# Minibinder design against a DUF6943 family protein

An asparagine stands out among the tyrosines of a largely helical site on the target, a DUF6943 family protein from Flammeovirgaceae. The binder is an 89-residue helical minibinder. All structures and binding effects here come from computer modelling, not from measurement.

Target sequence: MYLIQSYSVNSSLQADFYIQSKGVNAGKPMREPSANCFIVLTDRSQLLPDYFYYMVLAAFNTGIFRKYLSGSVIPFLTQKDFSKALLEYYKRGG

Starting binder: NEEEEKEYEKVLEKILREIIGYSEKEAKKIAKKIAKKVEKDPVLKNLFNELLVAFGKYKQYRDGPKYSPEDLKKAKEDLKKKMKKLISQ

Predicted structure:
Amino acid sequence: MYLIQSYSVNSSLQADFYIQSKGVNAGKPMREPSANCFIVLTDRSQLLPDYFYYMVLAAFNTGIFRKYLSGSVIPFLTQKDFSKALLEYYKRGG
Amino acid sequence: NEEEEKEYEKVLEKILREIIGYSEKEAKKIAKKIAKKVEKDPVLKNLFNELLVAFGKYKQYRDGPKYSPEDLKKAKEDLKKKMKKLISQ
């Protein structure tokens, strides 16, 4: 239904939107890329980007991604931990 | 934070105008007021998060590949109910 990958300026992949990958706000969905983000690609035949965007935003607003941050100096969110956090939020009934 | 508040305001304005039926001016006014309250109140923030998911679901049935008038009707009514609940706070 969706794929996330690390953002690269040189990539030819067109992203549907972006997710911040570093800092205390890691997990925040964004309409424009930044230096440290994931790209998101949705299978539009199954899931529209805006639906997934608002799902991620709702989870982010609860602070759930903060439980999954790694690193001591500059916090970061891995793709695996993003998926775990999102699953936790929606398994809980979000 | 002000950037998040403005994003909330845009979503609220769209729902107030398209689903509830407020004028553009009234929708902007009400959306700004609610967005400020959502920033300050965890209970309202939870209701807003439910609204966000309901809005996304409505758009999925409105604009997505799967045609289902019944699912669209249900999604629209759920979204309207959630928006009205948030207004009443």

That asparagine is target N61, which initially meets binder Y8, K45 and N49. Binder helix 1 also reaches target Y53 and Y54, while helix 3 runs along the site toward the target loop around Q46. Each variant makes substitutions in the working design, the best binder so far, and is compared with it.

Variant 1. E to N at position 4 leaves predicted binding about the same. Binder E4, in helix 1, only grazes target K28 and F60. The shorter, neutral N4 hydrogen-bonds to K28, but binder V53 loses its contact with target Y90, which may offset the gain. The substitution is not kept.

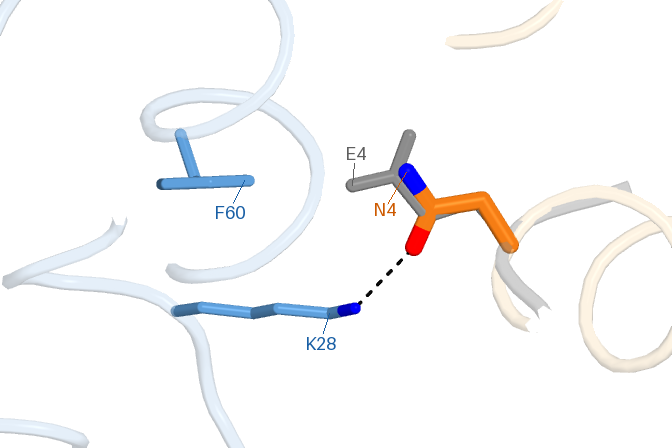
E to N at position 4 beside target K28 and F60, with the old side chain gray, the new one orange and target residues blue. Here and below, any dashes link polar atoms that lie close in one sampled model; the text goes by what most predictions agree on, which may be fewer bonds.

Variant 2. With E to L at position 7 and K to R at position 57, the binder is predicted to bind more weakly. In the working design, E7 hydrogen-bonds to target Y53 and K57 rests against target Y51. Leucine cannot make that hydrogen bond, but the variant has no reliable modelled pose, and neither substitution can be singled out. Both are dropped.

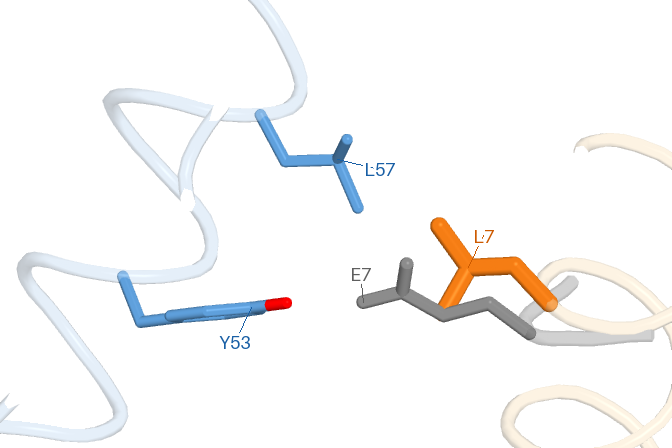
E to L at position 7, with target Y53 and L57.

Variant 3. E to L at position 7 and Y to L at position 8 give a binder predicted to bind more weakly. These helix 1 side chains give up the groups that hydrogen-bond to target Y53 and N61, respectively. That is a plausible cause, although the new placement is uncertain. The working design stands.

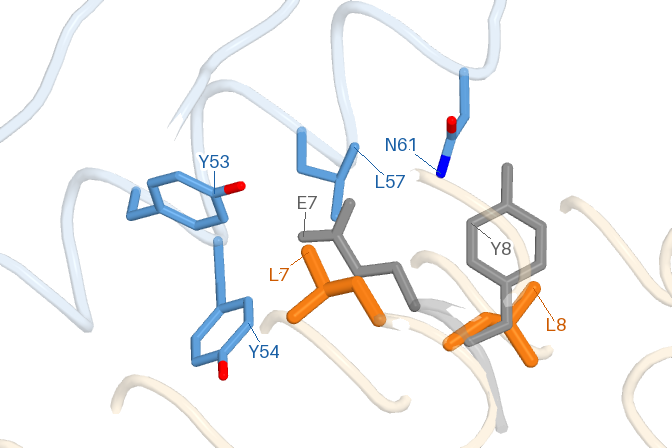
E to L at position 7 and Y to L at position 8, overlaid on the earlier pose, with target Y53, Y54, L57 and N61.

Variant 4. Combining E to Q at position 4 with P to L at position 65 makes little difference to predicted binding. Binder Q4 hydrogen-bonds to target N61, and L65, in a loop, touches target S45 as the proline does. The new bond brings no evident net benefit, and neither substitution is retained.

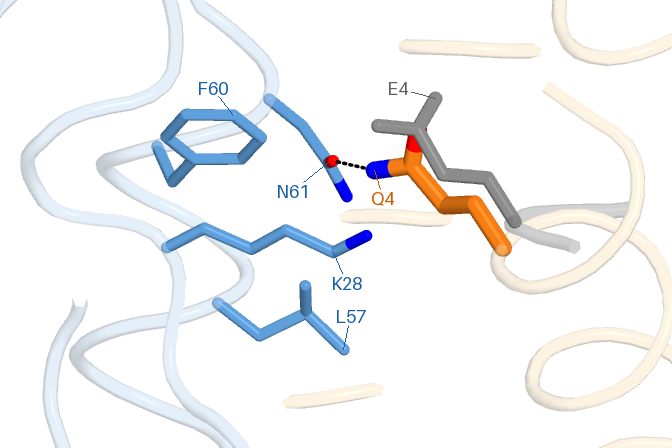
E to Q at position 4, with target K28, L57, F60 and N61.

Variant 5. After I to V at position 19, predicted binding is essentially unchanged. Neither side chain makes steady contact with the target from this part of helix 1, so trimming one carbon appears to matter little. The binder keeps I19.

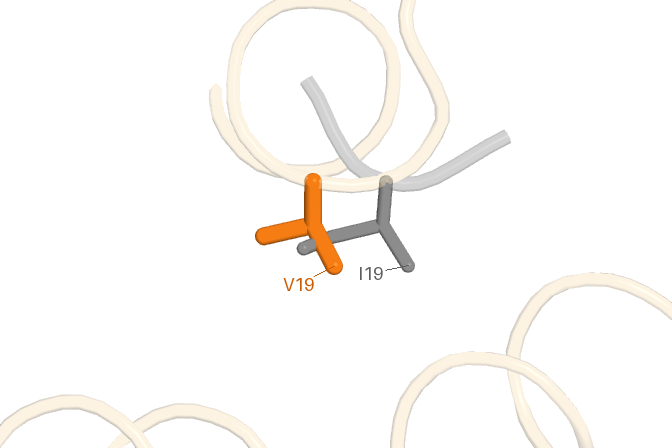
I to V at position 19, with no target residue near enough to draw.

Variant 6. The binder carrying E to N at position 4 and K to M at position 45 is predicted to bind much more tightly. Its N4 again hydrogen-bonds to target K28, and M45, in helix 3, takes over the lysine's packing against target N61. Since N4 alone makes no clear difference in variant 1, the gain points to M45, alone or together with N4. Methionine may fit because it offers a long, flexible chain without bringing a charge into the interface. Both substitutions enter the working design.

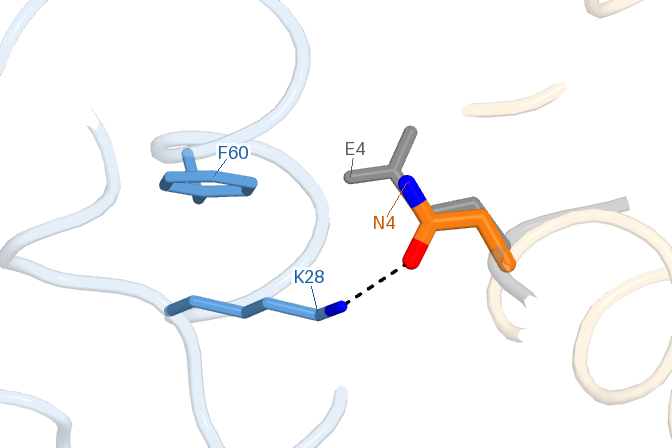
E to N at position 4, with target K28 and F60.

Variant 7. K to E at position 10 plus I to V at position 19 yields a binder predicted to bind more tightly. Neither helix 1 position has a steady target contact before or after, though binder Y8 regains the packing against target N61 seen at the start. Variant 5 hints that V19 does little alone, but it uses an earlier background. The effect seems indirect and its source is unsettled. Both substitutions are carried forward.

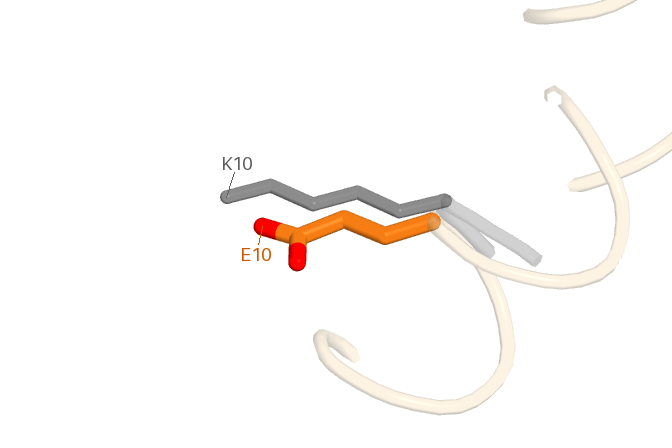
K to E at position 10, with no target residue within drawing range.

Variant 8. With E to L at position 3 and N to F at position 49, the binder is predicted to bind far more weakly. Its E3 merely brushes target K28, whereas N49, in helix 3, sits against target A58 and hydrogen-bonds to N61. A phenyl ring cannot make that bond and may crowd the site, but there is no dependable pose to confirm this. The pair is discarded.

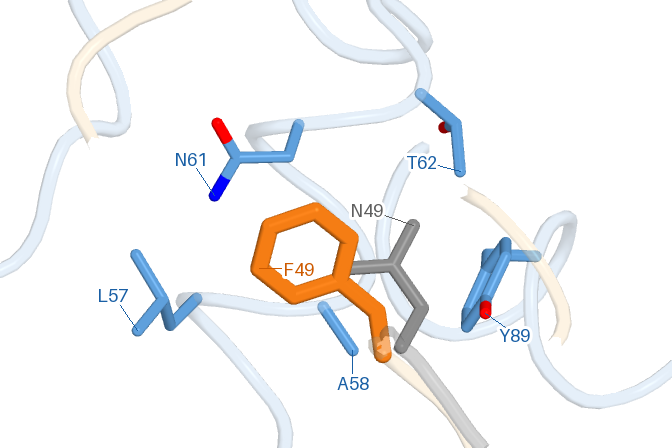
N to F at position 49, with target L57, A58, N61, T62 and Y89.

Variant 9. N to R at position 49 and P to N at position 65 produce a binder predicted to bind much more weakly. Its position on the target is unclear, leaving the fate of the old contacts with target A58, N61 and S45 unknown. Position 65 accepts leucine in variant 4, so suspicion falls on the long, charged arginine, without proof. Neither substitution is kept.

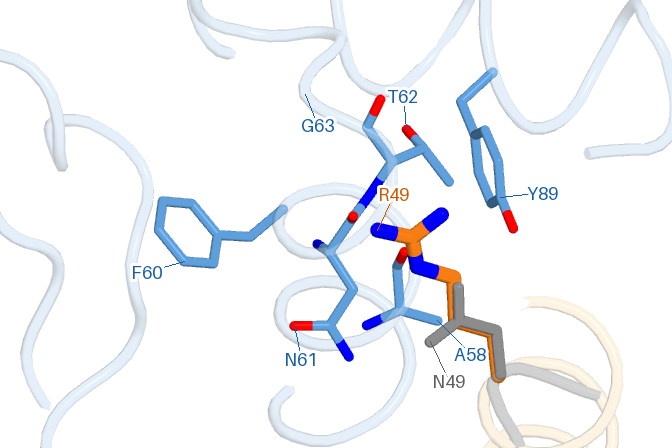
N to R at position 49, overlaid on the earlier pose, with target residues including A58, N61 and T62.

Variant 10. K to E at position 25 has no appreciable effect on predicted binding. This helix 2 position makes no steady target contact with either charge, which fits the result. The working design retains K25.

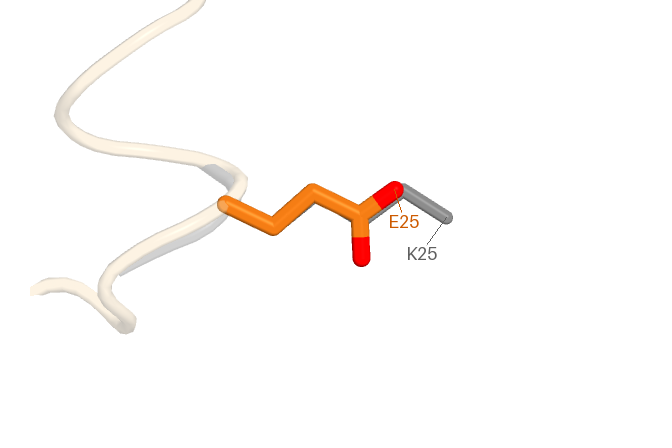
K to E at position 25, with no target residue close enough to show.

Variant 11. After Y to T at position 8, the binder is predicted to bind far more weakly. Its Y8 both packs against and hydrogen-bonds to target N61, while the short threonine holds no steady contact. Binder V11 also loses its packing against target Y54, suggesting that the ring helps seat this stretch of helix 1. Y8 stays.

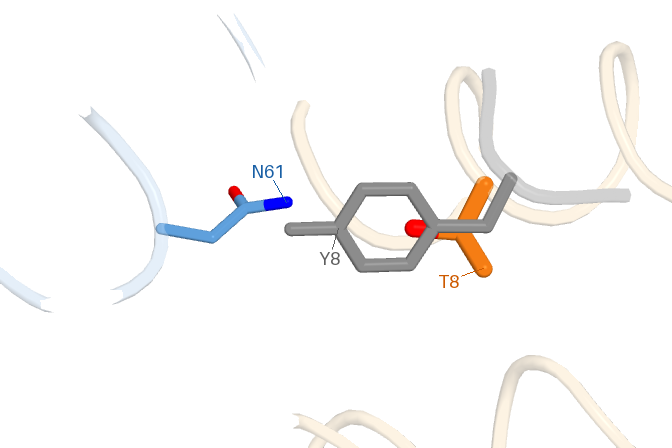
Y to T at position 8, with target N61.

Variant 12. Pairing E to R at position 7 with N to T at position 49 gives a binder predicted to bind much more weakly. Arginine reverses the charge of the side chain bonded to target Y53, and threonine replaces the amide bonded to target N61 with a shorter, branched group. Either could be responsible, and the modelled complex is too uncertain to decide. Both are set aside.

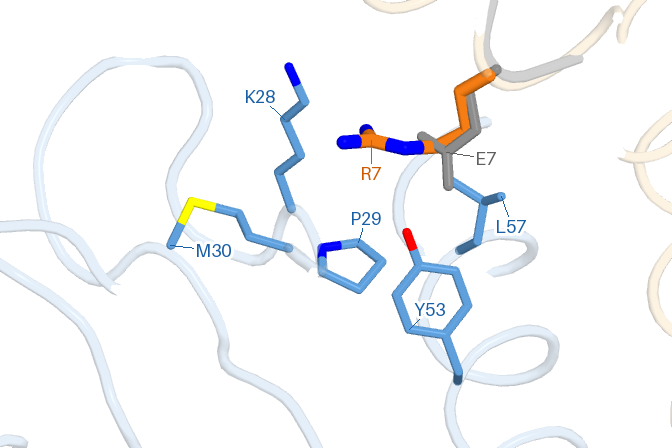
E to R at position 7, with target K28, P29, M30, Y53 and L57.

Variant 13. With K to L at position 57, the binder is predicted to bind more weakly. Both side chains lie against target Y51 from helix 3, so the contacts do not explain the loss. Lysine's reach or charged tip may suit the aromatic ring better than a branched hydrocarbon does. Binder K57 remains.

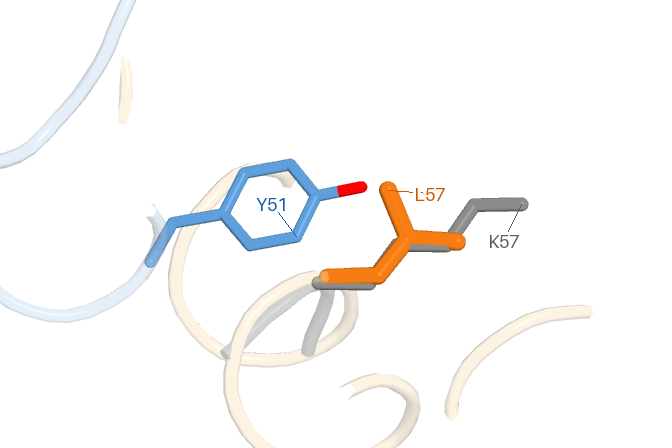
K to L at position 57, with target Y51.

Variant 14. Y to K at position 61 gives a binder predicted to bind more tightly. Neither side chain at this helix 3 position steadily touches the target, but nearby binder K59 gains packing against target Y54. A small adjustment in how the helix sits could account for the benefit. K61 joins the working design.

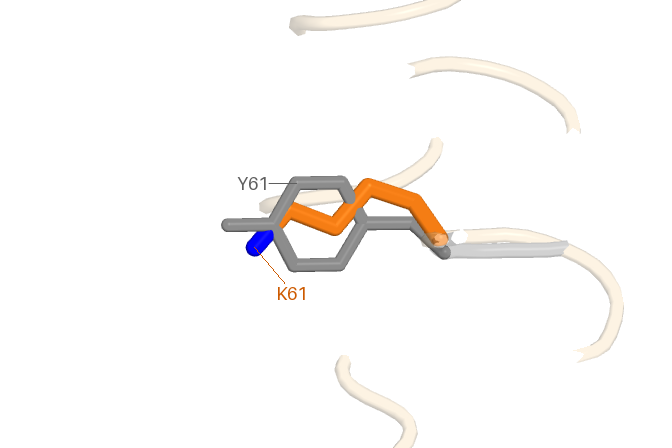
Y to K at binder position 61, with no target residue near enough to draw.

Variant 15. The binder with F to S at position 48 and N to S at position 49 is predicted to bind far more weakly. In the working design, F48 only skims target N61, while N49 packs against target A58 and N61 and hydrogen-bonds to the latter. Serine may be too short to replace N49, and losing the F48 ring could loosen the binder's own fold. No trustworthy pose emerges, and the pair is dropped.

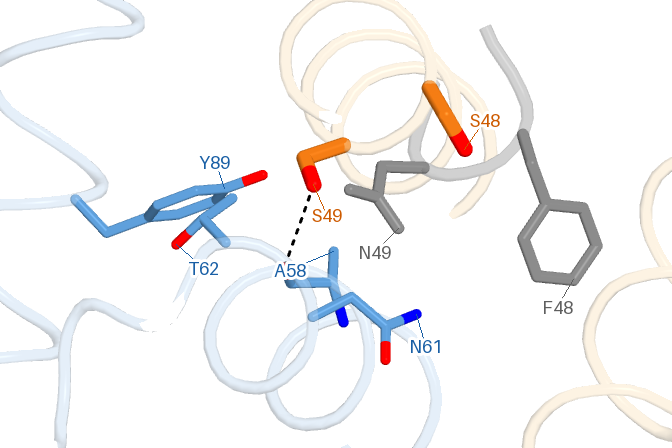
F to S at position 48 and N to S at position 49, with target A58, N61, T62 and Y89.

Variant 16. Y to F at position 8 leaves predicted binding roughly level. Binder F8 loses the hydrogen bond to target N61 but still packs against it. Set beside the threonine in variant 11, this suggests that the ring matters more than the hydroxyl. The working design keeps Y8.

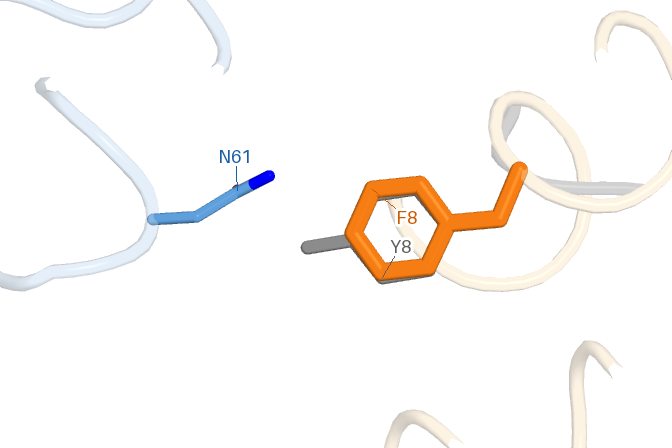
Y to F at position 8, with target N61.

The best design overall is variant 14, which is predicted to bind far more tightly than the starting binder and has a confidently modelled interface. It carries E to N at position 4, K to E at position 10, I to V at position 19, K to M at position 45 and Y to K at position 61.

Final binder: NEENEKEYEEVLEKILREVIGYSEKEAKKIAKKIAKKVEKDPVLMNLFNELLVAFGKYKQKRDGPKYSPEDLKKAKEDLKKKMKKLISQ

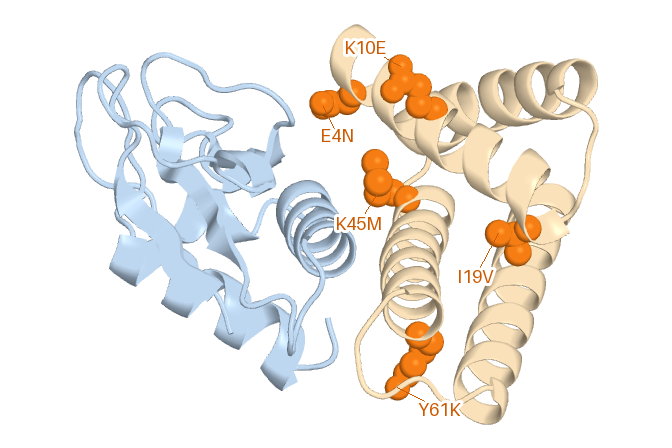
The whole final complex, with the target pale blue, the binder pale orange and side chains that differ from the start as orange spheres.

The predictions favor a binder that surrounds target N61 with an aromatic ring at position 8, methionine rather than lysine at 45, and asparagine at 49. Along helix 1, the favored design has E3 forming a salt bridge and N4 a hydrogen bond with target K28, and E7 hydrogen-bonding to target Y53. Nonpolar binder V11, L52 and F55 cover target Y54, and binder V53 meets target Y90. Farther along, binder K57 lies against target Y51, binder K59 pairs with target D50, and binder Q60 hydrogen-bonds to the backbone of target Q46 and L48. The nonpolar group, K59 and Q60 are never substituted, so their importance rests on modelled contacts alone.

The predictions disfavor a small side chain such as threonine at position 8, and leucine at 57. Every variant replacing binder E7 or N49 also loses predicted binding, heavily so for N49, although each includes a second substitution. Positions without steady target contacts can still improve predicted binding, while an added hydrogen bond does not guarantee a gain.